The target is putative ribosomal RNA large subunit methyltransferase H, from Archaea.

Target sequence: MPSPARVTVGRVIVHLDGNPKDSDISSIIRRYGERVRSRGISIEISGPKRGNKNYESELSRLPGRLVLLDSTGSSISSERFAEWLNSANLDNNPTNLAVGPPDGFSDEFKESADQLISLSDLTLTHEMAAALLMEQLYRASEIIRGSSYHRN

Starting binder: MSKKEKTLQALKDMEANIEEFSSDGDGEYSNGYYTRKEANELLAILRSLIARYAALVEAERRAQ

The two are predicted to dock like this:
Amino acid sequence: MPSPARVTVGRVIVHLDGNPKDSDISSIIRRYGERVRSRGISIEISGPKRGNKNYESELSRLPGRLVLLDSTGSSISSERFAEWLNSANLDNNPTNLAVGPPDGFSDEFKESADQLISLSDLTLTHEMAAALLMEQLYRASEIIRGSSYHRN
Amino acid sequence: MSKKEKTLQALKDMEANIEEFSSDGDGEYSNGYYTRKEANELLAILRSLIARYAALVEAERRAQ
């Protein structure tokens, strides 16, 4: 049996600042993560290291595009998010989609990102935002998969 | 809306989406994003969360 690569790298990589503390929220994230794995979406959880925890610094060093989930970002409908996901899956470069840490991203970091998006008018905790993101990614992937059946 | 109320609304929206896009339970072909088994597993978790957040919202209202 082959060992997994260091992280199965999809075209879209979701980044979380640490594991969710709520076990039900963690279960939701894991279940959707498993469902989207074959859809080009993977999850990277930044773990704190003693004396070197620096989520924004880690994100800034990643290759590819940096997209931040932030309430000040552009609001995006499910159909537009599906189009966004389809484009990201076709891109030659990976797309890093980062959920904000508990205190949110710094203004300076937001200015350095390639895109800011918002999935909801609701201001949510970081754990709930991660769960919502995973559900919305699954929904987007299903819209892509079933687009020939849901035309208007 | 408080943060807890916003979370409760987001959870209810997820619940509604799973119910809308799941197979019914009568043996017809699936025409949704979830099998009935998958939907039931997710709904069990979501309903636990919804119940907890509904209690938190109620406690906030009583404290006002």

Every structure and binding outcome here comes from prediction, and none has been measured.

What happens when the binder's lysine 6, in the first helix, is changed to glutamate? Predicted binding stays about the same. Both side chains lie against the target's Leu122 and Thr123, and glutamate adds a hydrogen bond to the Thr123 backbone. Charge seems to matter little here, and the starting design remains the reference, the best design so far, on which each trial builds.

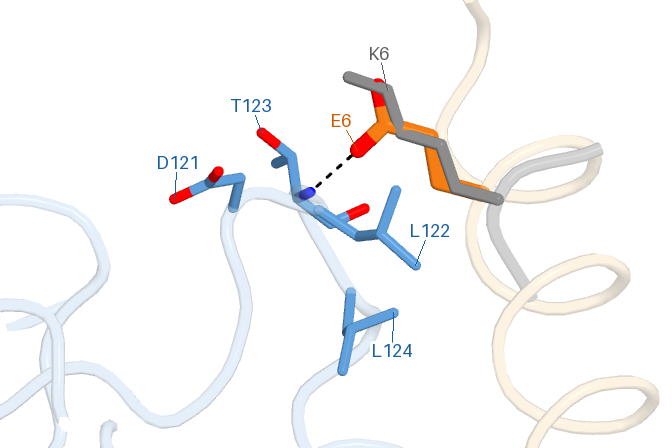
Lysine 6 to glutamate beside the target's Asp121 to Leu124, with the old side chain gray, the new one orange and target residues blue. Here and below, any dashes link polar atoms that lie close in one sampled model; a bond that most other predictions lack is treated as absent in the text.

How does arginine 52 to asparagine, in the binder's second helix, fare? It is expected to hurt. Arginine forms salt bridges with the target's Asp22 and Asp24, while the shorter, neutral asparagine makes no lasting contact. New hydrogen bonds from the binder's Asn17 apparently cannot make up for the lost charge pairing.

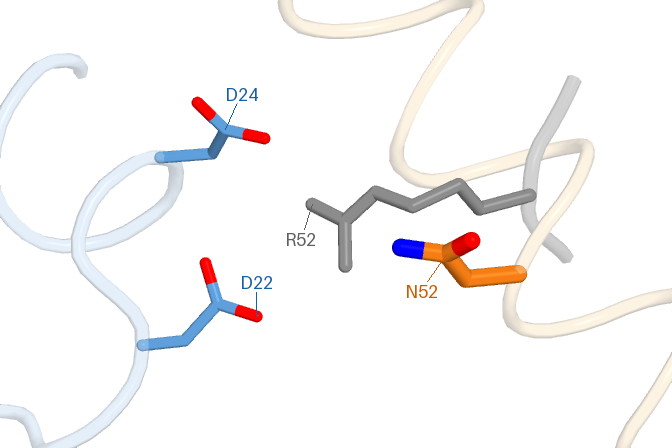
Arginine 52 to asparagine, with the target's Asp22 and Asp24.

What follows from methionine 14 to glycine, in the first helix? The replacement is expected to hurt badly. Methionine rests against the target's Glu135, but the glycine variant cannot be placed on the target with confidence. Glycine removes the side chain and tends to loosen helices, and either effect could be responsible.

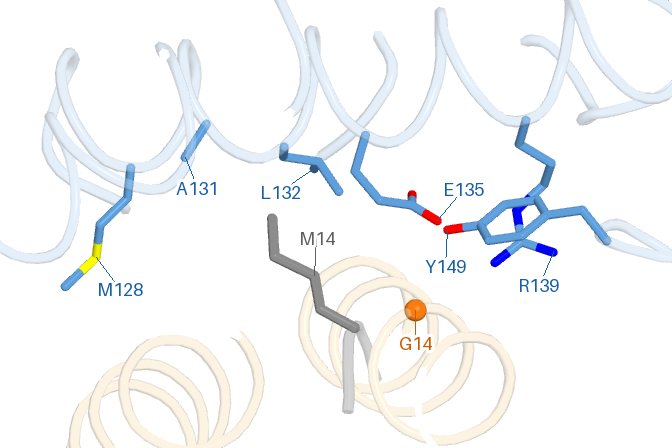
Methionine 14 to glycine, with target residues including Leu132 and Glu135.

What about tyrosine 34 to arginine, in the loop between the binder's helices? A large loss is predicted. Tyrosine hydrogen bonds to the target's Tyr32 and packs against Tyr32, Arg35 and Tyr138. With arginine, no reliable arrangement emerges, so the details are unknown, but this partly aromatic patch may need a ring.

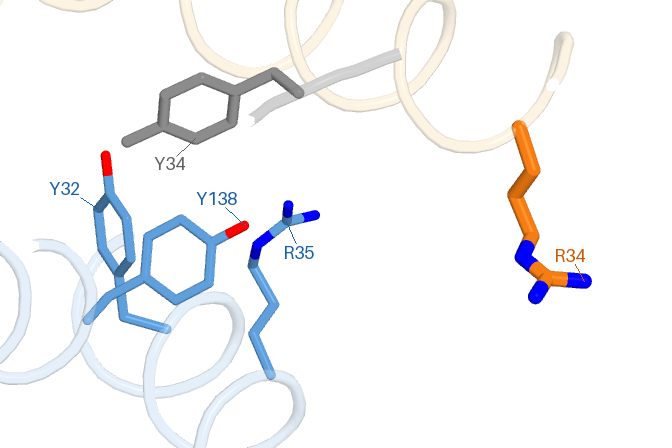
Tyrosine 34 to arginine, laid onto the earlier design's pose, with the target's Tyr32, Arg35 and Tyr138.

Does leucine 49 to glutamate, in the second helix, change the picture? It is expected to hurt severely. Leucine sits against the target's Asp24 and Ile25, whereas the glutamate variant finds no dependable binding position. Giving up hydrophobic packing is a likely cost, and a negative charge near Asp24 may add to it.

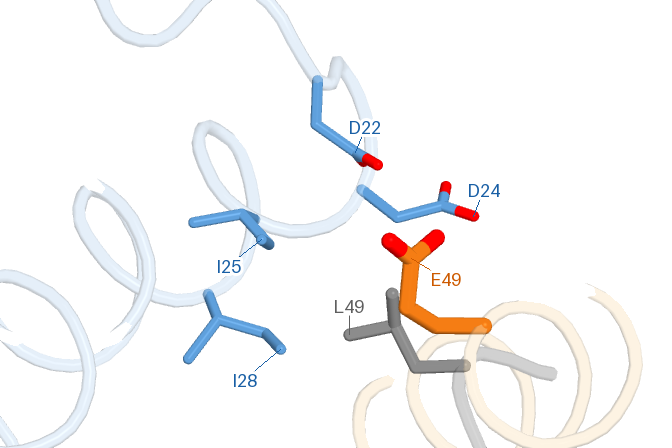
Leucine 49 to glutamate, with the target's Asp22, Asp24, Ile25 and Ile28.

What comes of isoleucine 45 to leucine, one turn earlier in that helix? The swap is expected to hurt. Isoleucine touches the target's Asp24, Ile28 and Arg31, and leucine trades Arg31 for Ser27. Since these side chains differ only in their branching, exact shape probably matters here.

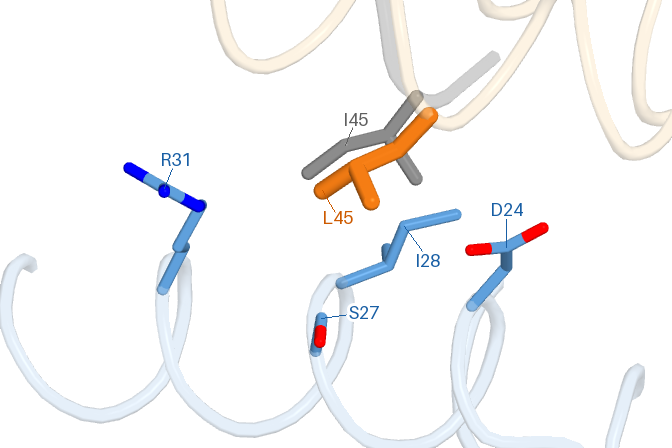
Isoleucine 45 to leucine, with the target's Asp24, Ser27, Ile28 and Arg31.

How does the binder respond to alanine 10 to leucine, in the first helix? Predicted binding weakens. Alanine contacts the target's Leu124, and leucine reaches Met128 and Leu132 as well. However, the binder's Tyr33 and Tyr34 lose their contacts with the target's Tyr138, suggesting that extra bulk here disturbs the fit elsewhere.

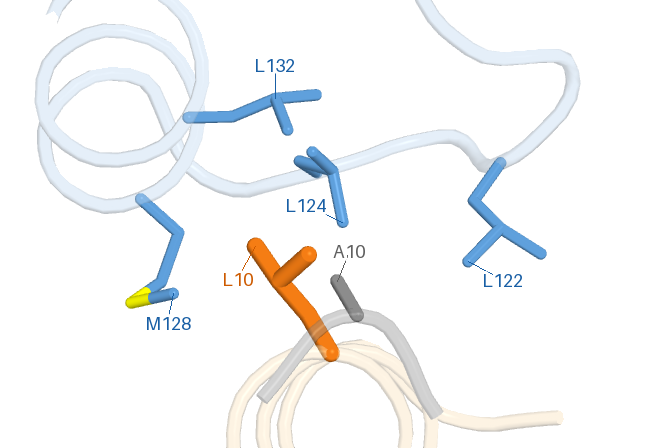
Alanine 10 to leucine, with the target's Leu122, Leu124, Met128 and Leu132.

What does tyrosine 33 to leucine do in the binder's loop? It is expected to hurt. Leucine preserves the packing against the target's Glu142 and the backbone hydrogen bond to Tyr138, but the backbone bond to Arg35 disappears. The ring may help hold the loop in a suitable shape.

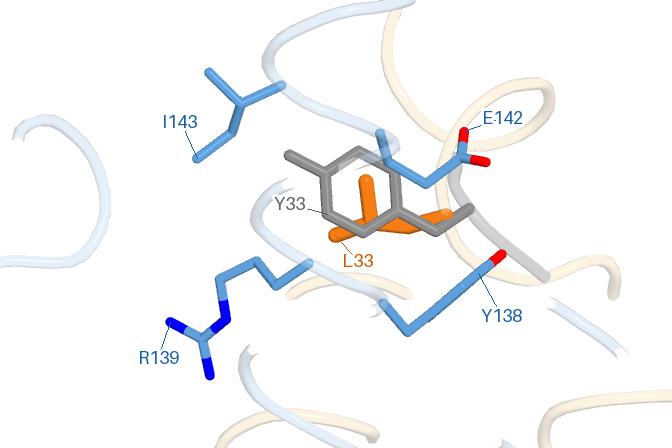
Tyrosine 33 to leucine, with the target's Tyr138, Arg139, Glu142 and Ile143.

What is the effect of serine 48 to arginine, in the second helix? This replacement is expected to help. Serine's hydrogen bond to the target's Asp24 becomes a salt bridge, although the binder's Leu46 loses touch with the target's Ile28. A long, positive side chain plausibly suits this acidic spot, and the design with Arg48 becomes the reference.

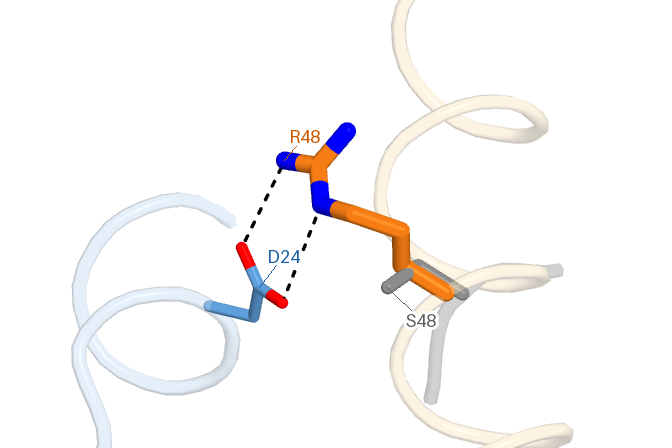
Serine 48 to arginine, with the target's Asp24.

How does leucine 49 to phenylalanine turn out? It is expected to hurt greatly. The ring keeps contact with the target's Ile25 but exchanges Asp24 for Met128. The whole binder shifts, and its Lys6, Gln9 and Ala10 come away from the target's Leu122 and Leu124. Hydrophobic character alone seems insufficient, and size probably counts too.

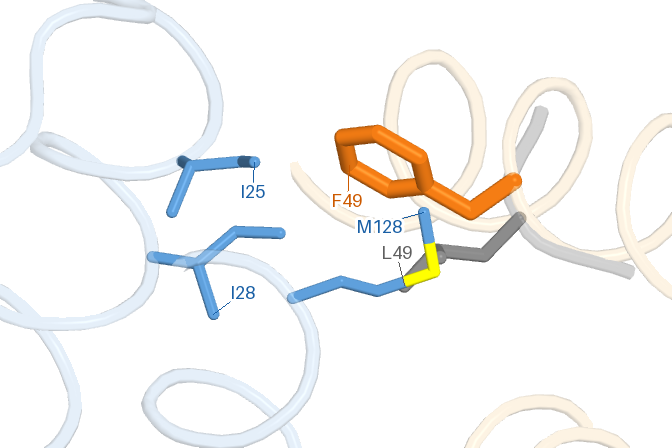
Leucine 49 to phenylalanine, with the old binder laid onto the new pose and the target's Ile25, Ile28 and Met128 drawn.

What results from tyrosine 34 to methionine? Predicted binding drops sharply. Methionine lies against the target's Arg35 and makes a backbone hydrogen bond to Tyr138, but tyrosine's bond to Tyr32 and its packing on Tyr32 and Tyr138 are gone. Together with the arginine result, this suggests that a flexible chain cannot stand in for the ring and its hydroxyl.

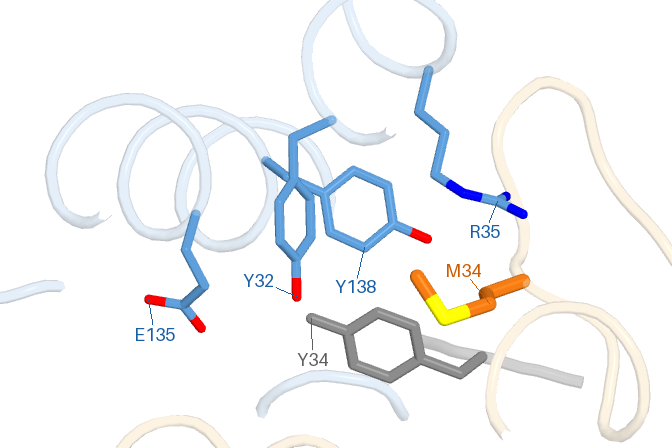
Tyrosine 34 to methionine, with the target's Tyr32, Arg35, Glu135 and Tyr138.

Does serine 22 to alanine, in the binder's loop, make a difference? Hardly any is predicted. Neither residue touches the target consistently, which probably explains the tolerance. The binder's Lys3 leaves the target's Thr125 at no evident cost, and the reference keeps its serine.

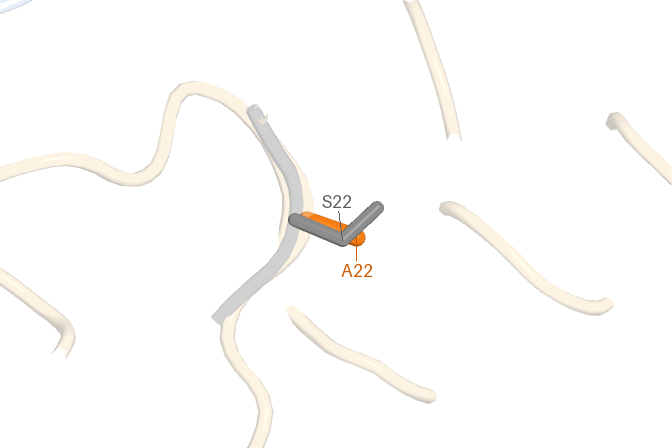
Serine 22 to alanine, with no target residue near enough to be drawn.

What about threonine 7 to asparagine, in the first helix? Binding is expected to stay much the same. Asparagine retains threonine's contact with the target's Met128, adds Leu124, and hydrogen bonds to both the side chain and backbone of Thr125. Such bonds may merely repay the cost of displacing water, and the replacement is not carried forward.

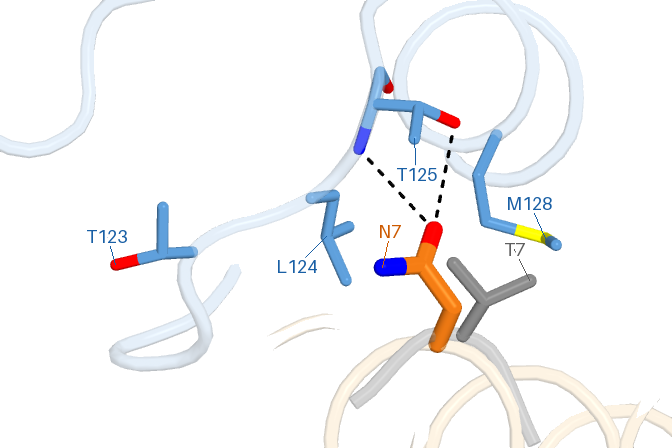
Threonine 7 to asparagine, with the target's Thr123, Leu124, Thr125 and Met128.

Where does lysine 6 to asparagine leave the design? Predicted binding is essentially unchanged, so lysine stays. Like glutamate, asparagine keeps the packing on the target's Leu122 and Thr123 and bonds to the Thr123 backbone. This position appears to accept positive, negative and neutral polar side chains alike.

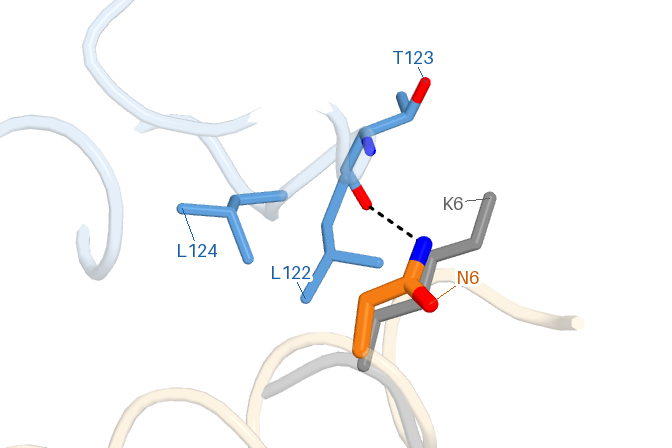
Lysine 6 to asparagine, with the target's Leu122, Thr123 and Leu124.

What happens with arginine 52 to alanine? It is expected to hurt a great deal. The salt bridges to the target's Asp22 and Asp24 vanish, and alanine offers nothing in their place. As with asparagine, the loss points to a need for reach and positive charge, even with Arg48 now nearby on the binder.

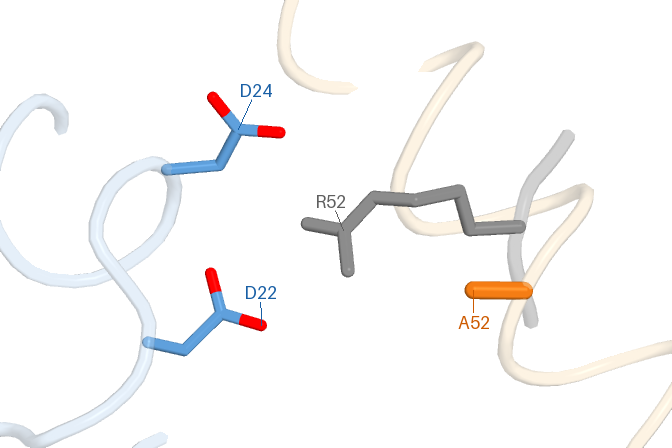
Arginine 52 to alanine, with the target's Asp22 and Asp24.

How does leucine 49 to glutamine compare with the reference? The prediction is far weaker binding. Glutamine hydrogen bonds to the target's Asp22 and Asp24 but gives up Ile25, and the binder's Arg52 loses its salt bridge to Asp24. With charged, aromatic and neutral polar replacements all costly, the site seems to need both leucine's size and its nonpolar surface.

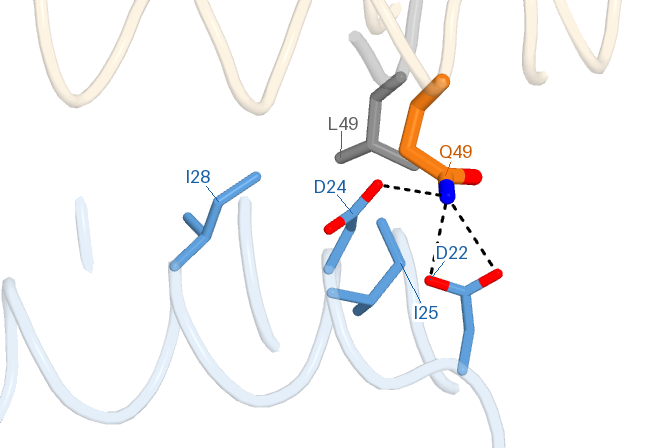
Leucine 49 to glutamine, with the target's Asp22, Asp24, Ile25 and Ile28.

What follows from isoleucine 18 to threonine, in the first helix? It is expected to hurt considerably. Isoleucine only grazes the target's Tyr32, while threonine hydrogen bonds to it. Elsewhere, the binder's Tyr33 loses its contacts with the target's Tyr138 and Arg139. The contacts do not fully explain so large a loss, though isoleucine may support the binder's own fold.

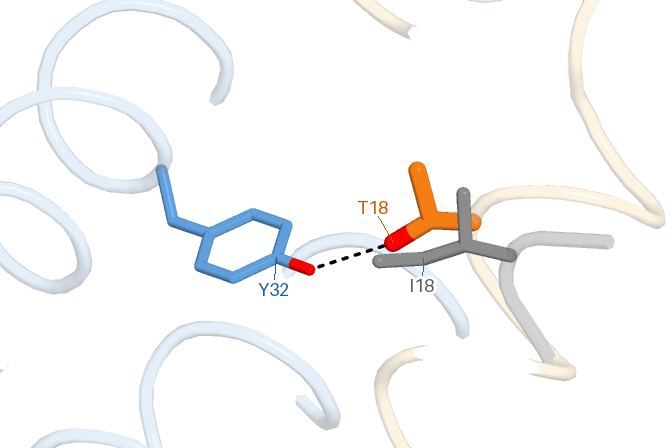
Isoleucine 18 to threonine, with the target's Tyr32.

What does glutamate 38 to phenylalanine do in the second helix? It is expected to help. In the reference, glutamate packs only against the target's Arg35, whereas phenylalanine contacts Arg31, Tyr32, Arg35 and Tyr138. An aromatic ring can lie against both tyrosine rings and arginine side chains, which probably explains the gain. This design, with Phe38 and Arg48, becomes the reference.

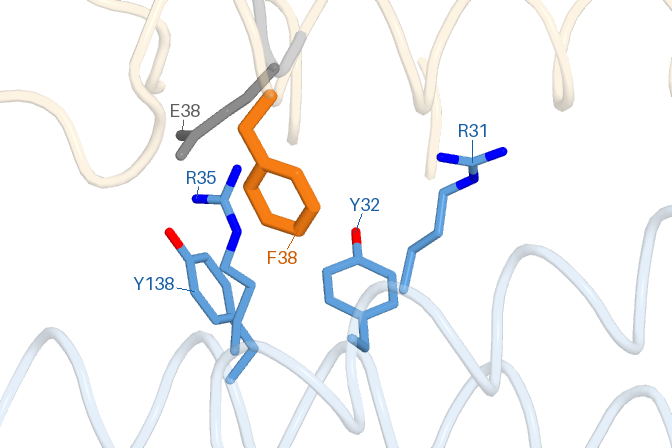
Glutamate 38 to phenylalanine, with the target's Arg31, Tyr32, Arg35 and Tyr138.

How does isoleucine 45 to tryptophan fare? The replacement is expected to hurt. Tryptophan keeps isoleucine's contacts with the target's Asp24, Ile28 and Arg31 and adds Ser27, so lost packing is no explanation. Leucine also reached Ser27 and did worse, which suggests that isoleucine's compact, branched shape fits best among those tried.

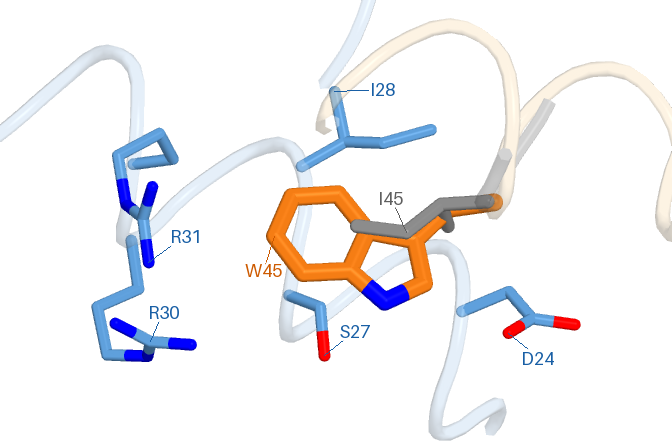
Isoleucine 45 to tryptophan, with the target's Asp24, Ser27, Ile28, Arg30 and Arg31.

The best design overall carries serine 48 to arginine and glutamate 38 to phenylalanine. Its interface is modelled with confidence, and it is predicted to bind better than the starting design.

Final binder: MSKKEKTLQALKDMEANIEEFSSDGDGEYSNGYYTRKFANELLAILRRLIARYAALVEAERRAQ

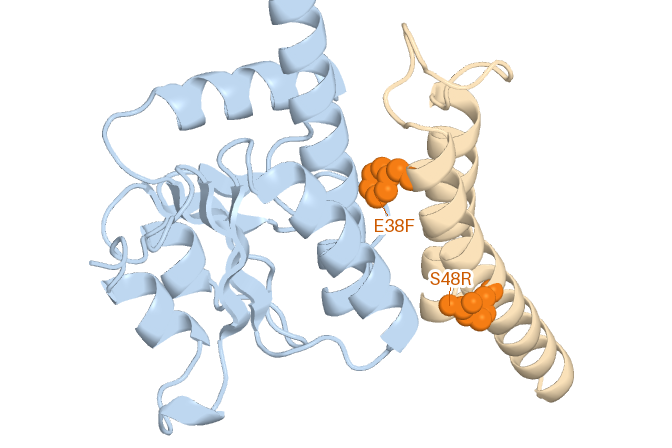
The final complex, with the target pale blue, the binder pale orange and the side chains that differ from the start as orange spheres.

Against the target's acidic Asp22 and Asp24, the predictions favor long, positive side chains, namely arginine at binder positions 48 and 52. Beside them, the target's Ile25 and Ile28 are best met by nonpolar residues of particular shape, the binder's Leu49 and Ile45. The patch formed by the target's Arg31, Tyr32, Arg35 and Tyr138 favors aromatic rings, supplied by the binder's Tyr34 and Phe38, with Tyr33 alongside. In the binder's first helix, the predictions favor keeping Met14, Ile18 and a small residue at position 10, while positions 6 and 7, like 22 in the loop, tolerate the changes tried.

The changes to avoid are shortening and neutralizing the binder's Arg52, removing its loop tyrosines, putting glycine at 14, adding polarity at 18 or 49, and adding bulk at 10, 45 or 49. Extra contacts alone do not ensure better predicted binding. The gains come where a side chain matches the charge or aromatic character of the target surface and leaves the surrounding fit largely intact.